The surface this binder covers on 6-pyruvoyl tetrahydrobiopterin synthase is a patchwork of helices and loops, with aromatic rings and accessible backbone groups set among charged and polar side chains. The binder is a 73-residue miniprotein with a leading loop and two helices.

Target sequence: MSSTNPQPIVYLTRCESFSASHRLHSRFSFSSKLTDQQNREIFGKCNNVNGHGHNYKIKVTVRKSVDPVTGMAMNLNDLKLHLQKVTEELDHKNLDKDVGFFQTHTSTAENIAYYVWSKLQATCEYLYEVKIKETENNYVIYRGERG

Starting binder: QPFTVSDSEYDFMTIEELQKAIRGVREAIAELTAEVRNASSREEAAEYADERYRFRASLAVLLRVLRRKLAAQ

In silico complex, binder last:
Amino acid sequence: MSSTNPQPIVYLTRCESFSASHRLHSRFSFSSKLTDQQNREIFGKCNNVNGHGHNYKIKVTVRKSVDPVTGMAMNLNDLKLHLQKVTEELDHKNLDKDVGFFQTHTSTAENIAYYVWSKLQATCEYLYEVKIKETENNYVIYRGERG
Amino acid sequence: QPFTVSDSEYDFMTIEELQKAIRGVREAIAELTAEVRNASSREEAAEYADERYRFRASLAVLLRVLRRKLAAQ
Repeated sequence: MSSTNPQPIVYLTRCESFSASHRLHSRFSFSSKLTDQQNREIFGKCNNVNGHGHNYKIKVTVRKSVDPVTGMAMNLNDLKLHLQKVTEELDHKNLDKDVGFFQTHTSTAENIAYYVWSKLQATCEYLYEVKIKETENNYVIYRGERG
Repeated sequence: QPFTVSDSEYDFMTIEELQKAIRGVREAIAELTAEVRNASSREEAAEYADERYRFRASLAVLLRVLRRKLAAQ
């Protein structure tokens, strides 16, 4: 079979959800150590000392050409397994207290997207995009790019 | 609930990012040590000490990951 025959490129998406609580607080970020007052002013409601919860939705997309022999771009069961392992690390957790990464990074939707990307990058070839829905109106997309 | 940290939570970080995280965690431990000493109740002191324990656990893993990455250079 010749690799010179162009094949369709597809975007395959797997969706998962998890529920977690968090508190936005920059005491533990070495680069932006904020006072309690500054944390309250910057993070507002998200700085409540008891934290608060969200039902996060994760959409993970891979970009890959279709294999002409199998008719598949990849095994979606493998993508499911890899994504579920990451969501199980986060599900029903207090992110700041229960997940080591969020001891060193604020538990913003941006850092959750980065964490999910970075965990999947090790096992998921052709990873194109991680999208995190935190609320009905707030989405974060991460595509592996650095500024 | 038991607090656990695995290397996989930090393995994707660069040496620079790990060094920054370690400095931040050491500062948090120092702050929490002072908060335990100055706490207004036994219960408050115990909460700060528990938080400090969690940072110490993370620090141990961060240092292990950093050492491994430095050895691989």

The structures here are modeled, so every effect on binding is a prediction rather than a measurement. Each candidate is made from the running best and compared with it. Residues belong to the binder unless marked as the target's.

Problem: In the leading loop, F3 rests on target K97, D98 and Q103, while E9 hydrogen-bonds to the target backbone at G100 and F101. What do F3L and E9L do together?

Solution: They are predicted to diminish binding greatly, leaving no reliable pose. Leucine lacks both the ring and the hydrogen-bonding group, and either loss could be responsible.

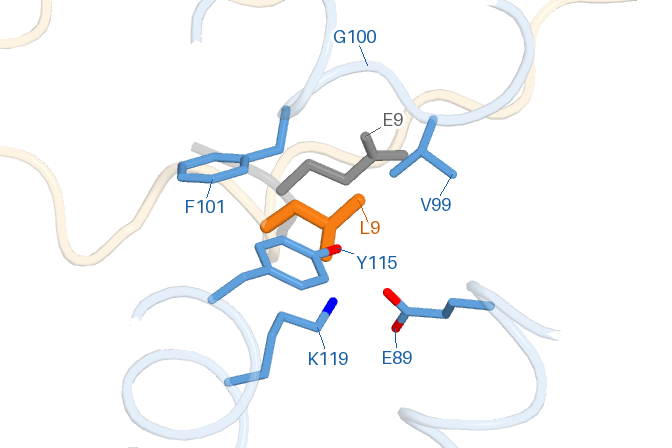
E9L near target G100, F101 and Y115, with the old side chain gray, the new one orange and target residues blue. Throughout, dashed lines are the polar contacts of just the one model drawn; only those that persist from model to model count as bonds in the text.

Problem: F55, on the second helix, lies against target F28 and Q103. How does F55K fare?

Solution: This candidate is predicted to bind far better and becomes the running best. K55 still touches target F28 and now hydrogen-bonds to the backbone of target Q103, a residue that S58 also comes to touch. Lysine probably suits this spot because its carbon chain can meet a ring while its amine donates a hydrogen bond.

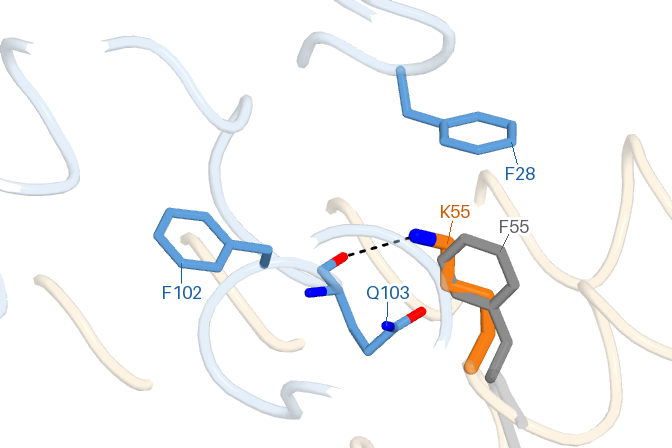
F55K beside target F28, F102 and Q103.

Problem: With K55 in place, E31 on the first helix leans on target F28. What follows from E31I?

Solution: The mutation is predicted to be neutral and is not kept. I31 contacts target R27 and K33 instead, apparently an even trade.

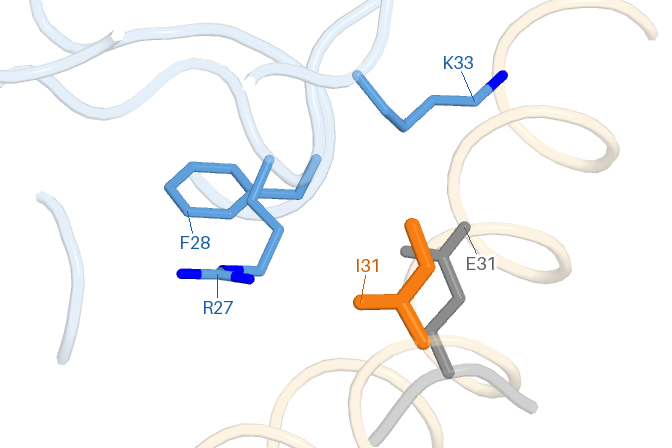
E31I with target R27, F28 and K33.

Problem: A21 on the first helix touches target T104, and R54 on the second touches target K97. What happens with A21F and R54E?

Solution: The pair is predicted to be strongly deleterious, and the binder cannot be placed with confidence. Phenylalanine may not fit where alanine sat, but the charge reversal could also contribute.

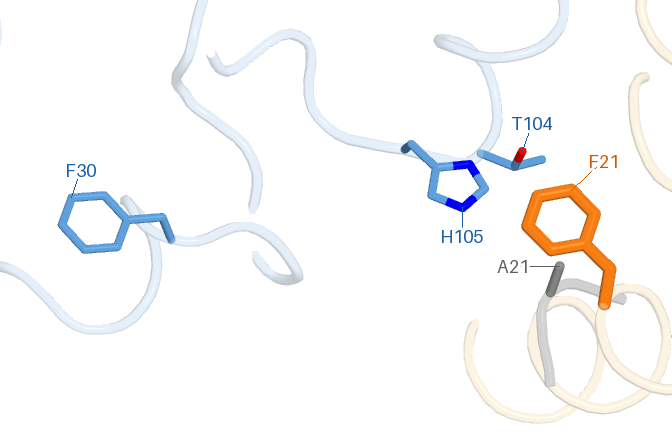
A21F near target F30, T104 and H105.

Problem: K55 meets target F28 and the backbone of target Q103, and S58 also sits against that glutamine. What about K55F with S58V?

Solution: This candidate is predicted to bind far worse and has no dependable pose. Restoring phenylalanine removes the lysine's hydrogen bond. Since the starting design does hold a pose with F55, the branched valine probably adds trouble of its own.

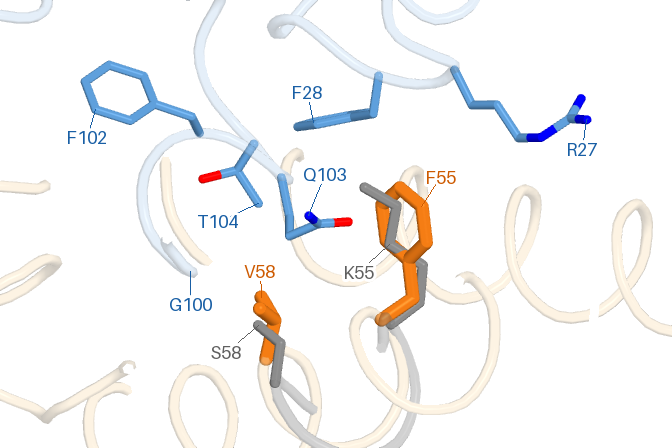
K55F and S58V around target F28, Q103 and T104.

Problem: The loop residue V5 covers target G100. How does V5G change things?

Solution: It is predicted to diminish binding. G5 makes no lasting contact, and although S8 gains a backbone hydrogen bond with target K119 and Y10 reaches target F101, E9 ends up near the like-charged target E89. Lost packing and a looser loop are plausible causes.

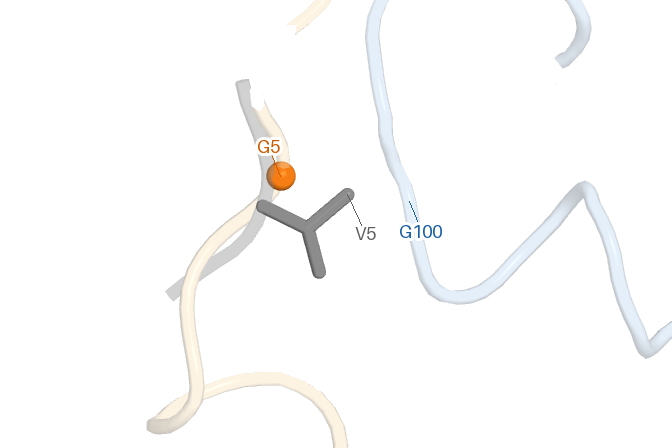
V5G next to target G100.

Problem: E9 bonds to the backbone of target G100 and F101 and touches target Y115, while A28 on the first helix meets target F28. What comes of E9Q and A28W?

Solution: Together they are predicted to be deleterious. Q9 retains target Y115 but loses the backbone bonds, and W28 stays on target F28. Y10 shifts from target G100 to F101, and V25 replaces A21 against target T104. The missing bonds may explain the decline, though tryptophan's bulk could too.

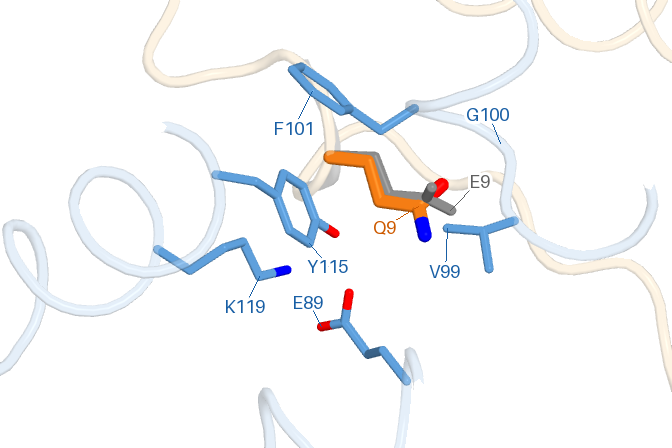
E9Q among target G100, F101 and Y115.

Problem: A28 contacts target F28, and Y48 on the second helix grazes target R27. How do A28H and Y48K compare?

Solution: The candidate is predicted to bind much worse, with no trustworthy placement. Histidine may be too polar for the target's ring, or lysine may repel its arginine.

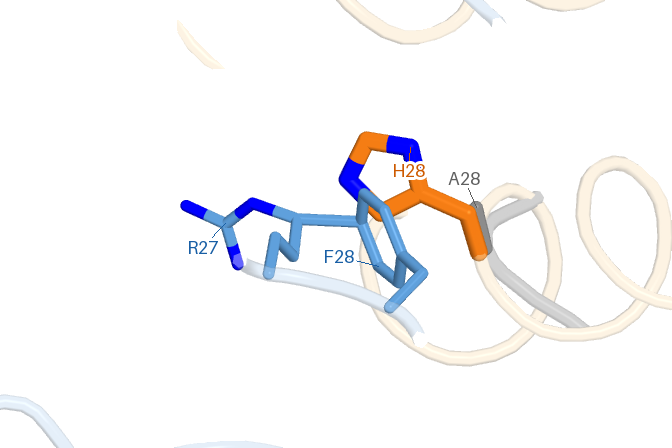
A28H, overlaid on the earlier pose, with target R27 and F28.

Problem: S8 in the loop hydrogen-bonds to target K119, and S58 adjoins target Q103. What if both grow, through S8Q and S58Q?

Solution: The change is predicted to diminish binding sharply, and no convincing pose emerges. One or both sites may lack room for glutamine.

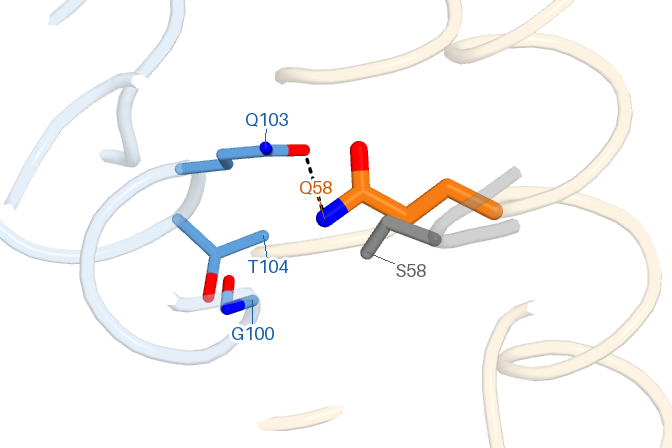
S58Q beside target G100, Q103 and T104.

Problem: E31 lies against target F28 in the running best. What is the effect of E31M?

Solution: Predicted binding stays about the same, so glutamate remains. M31 only brushes target R27. Taken with the isoleucine result, this suggests the position does not depend on its charge.

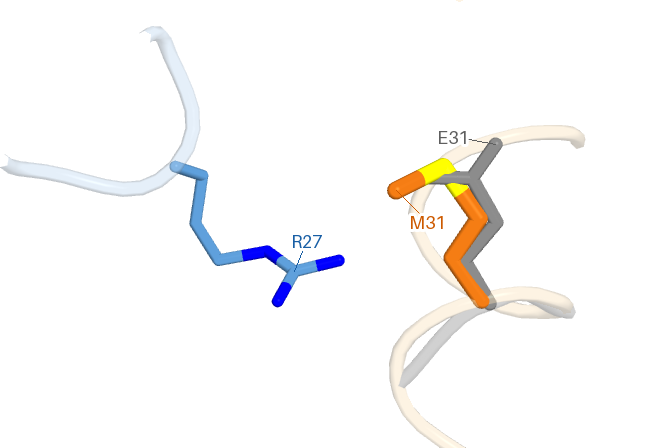
E31M near target R27, with the old binder overlaid on the new pose.

Problem: V5 sits on target G100, and E35 on the first helix forms a salt bridge with target R27. Where do V5L and E35Q lead?

Solution: They are predicted to be highly deleterious. Each new side chain only skims its partner, and E9 loses touch with target Y115. The lost charge pairing and a poorer loop fit are both plausible reasons.

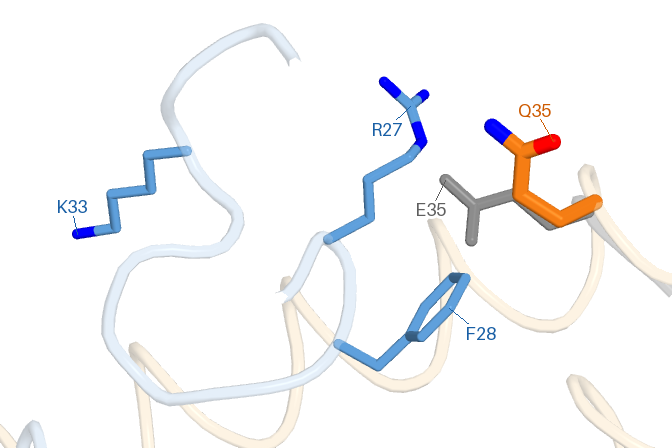
E35Q with target R27, F28 and K33.

Problem: In the loop, F12 nestles among target F101, Y114, Y115 and S118, and M13 touches target H105. What do F12L and M13F bring?

Solution: This candidate is predicted to bind far worse. L12 keeps only target S118, while F13 spreads over target F30, F101 and H105. E9 and Y10 also lose their packing against target Y115 and G100, respectively. A ring at position 13 seemingly cannot replace one seated in the aromatic cluster.

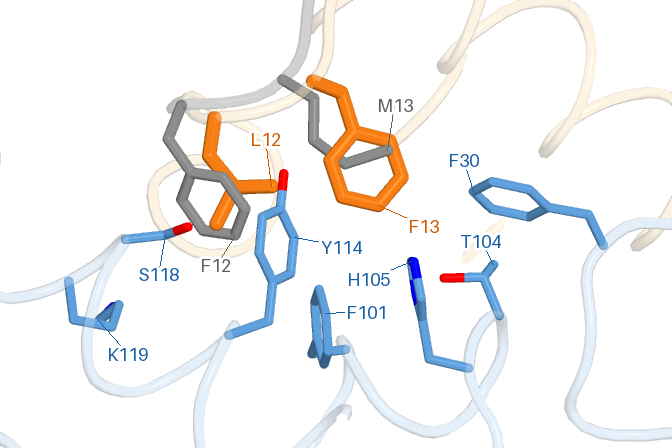
F12L and M13F among target F30, F101, H105, Y114 and S118.

Problem: E17 on the first helix pairs its charge with target R146, and K55 engages target F28 and the target's Q103 backbone. How do E17Q and K55L perform?

Solution: They are predicted to diminish binding severely, leaving the pose uncertain. Glutamine cannot form a salt bridge and leucine's side chain cannot donate a hydrogen bond, so either may be at fault.

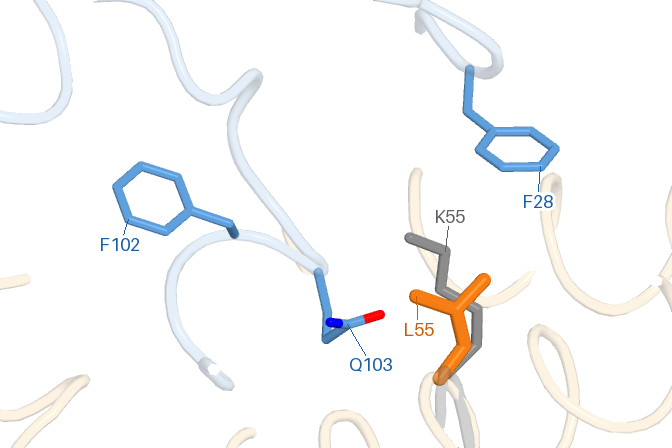
K55L, overlaid on the earlier pose, with target F28, F102 and Q103.

Problem: F12 occupies the target's aromatic cluster, while Y48 just reaches target R27. What results from F12V and Y48H?

Solution: The combination is predicted to be very deleterious, with no reliable complex to inspect. Valine is probably too small to stand in for the ring, echoing the leucine candidate, though neither mutation at position 12 is tested alone.

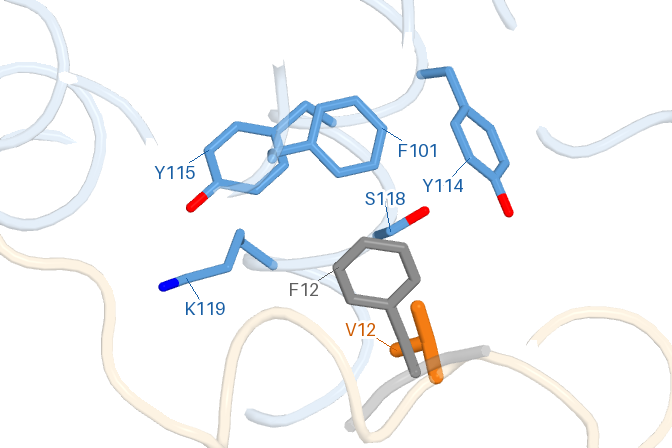
F12V, overlaid on the earlier pose, with target F101, Y114 and Y115.

Problem: V5 offers target G100 a small nonpolar surface. What does V5E do?

Solution: This mutation is predicted to diminish binding greatly. E5 finds no stable partner and F3 slips off target K97 and D98, although K55 gains packing against target Q103. As with glycine, a nonpolar contact disappears, and the added charge may disturb the loop further.

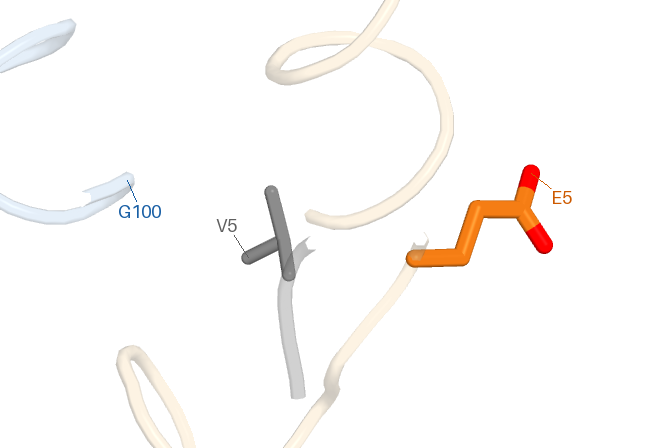
V5E next to target G100.

Problem: On the first helix, E27 has no consistent target contact, and L32 lies across target R27 and F28. What about E27M with L32I?

Solution: The pair is predicted to be neutral and is not carried forward. M27 stays free, I32 keeps only target R27, and E9 leaves target Y115. New interactions may offset this, as E31 meets target K33, E47 forms a salt bridge with target K97, and K55 gains a hydrogen bond to target Q103.

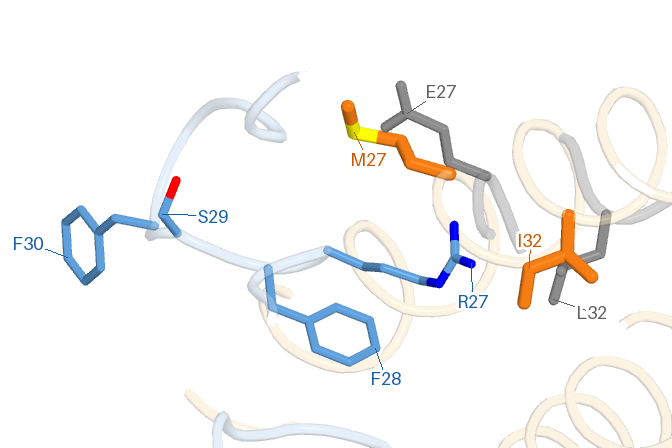
L32I and E27M with target R27, F28, S29 and F30.

Problem: F3 spans target K97, D98, G100 and Q103, and A28 abuts target F28. How do F3K and A28I turn out?

Solution: The candidate is predicted to bind much worse, and its placement is unresolved. Lysine may be a poor substitute for a broad ring, or isoleucine may crowd target F28.

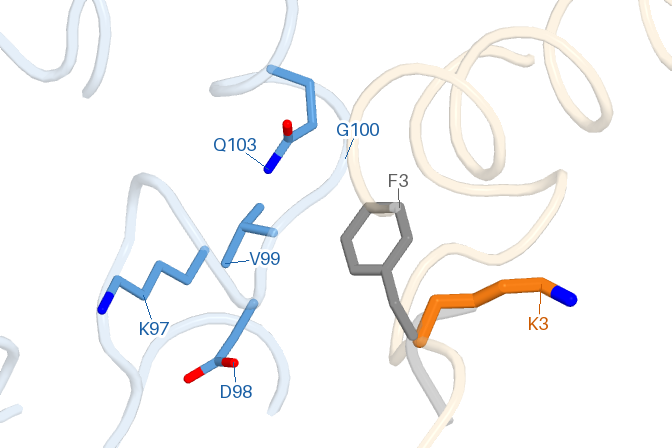
F3K near target K97, D98, G100 and Q103.

Problem: K20 on the first helix rests against target F30, while A57 on the second has no regular target partner. What follows from K20H and A57V?

Solution: They are predicted to boost binding, and both join the running best. H20 keeps the contact with target F30, and V57 still has no lasting one. The contacts do not explain the gain, though histidine's ring might suit its aromatic neighbor, or valine might improve the binder's own packing.

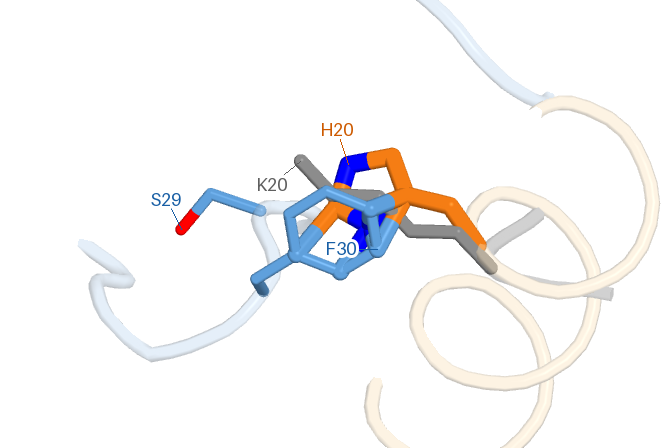
K20H beside target S29 and F30.

Problem: S58 still touches target Q103 in the new running best. What does S58Q do alone?

Solution: It is predicted to be strongly deleterious, leaves no dependable pose, and is dropped. Alongside the earlier valine and glutamine candidates, this suggests a tight space that suits a small side chain.

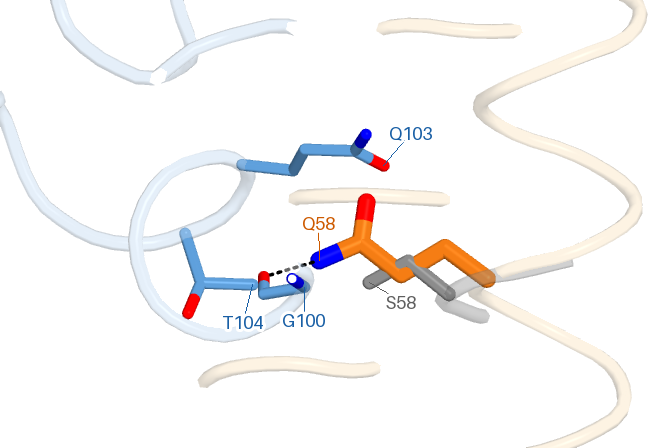
S58Q with target G100, Q103 and T104.

The best design overall carries K20H, F55K and A57V. It is predicted to bind far better than the start, with a confidently modeled interface.

Final binder: QPFTVSDSEYDFMTIEELQHAIRGVREAIAELTAEVRNASSREEAAEYADERYRKRVSLAVLLRVLRRKLAAQ

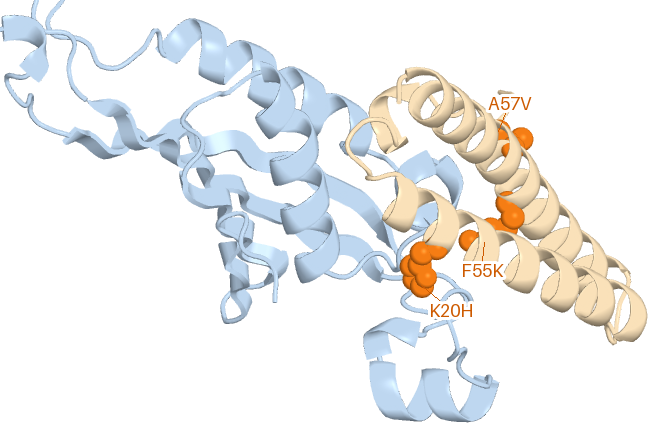
The final complex, with the target pale blue, the binder pale orange and side chains that differ from the start shown as orange spheres.

For this target, the predictions favor a closely fitted leading loop. It puts a ring at position 3 beside target D98 and Q103, valine at 5 over target G100, glutamate at 9 to bond with the target backbone, and phenylalanine at 12 in the aromatic cluster. Of these, only position 5 is tested in isolation.

On the helices, the clearest predicted preferences are lysine at 55, reaching the backbone of target Q103, and a small serine at 58. Histidine at 20 and valine at 57 are favored as a pair. Combined mutations more tentatively support acids at 17 and 35, facing target R146 and R27, and alanines at 21 and 28, while position 31 tolerates nonpolar replacements. The predictions argue against glycine or glutamate at 5, losing the rings at 3 and 12, neutralizing the acids at 9, 17 and 35, and adding bulk at 21, 28 or 58.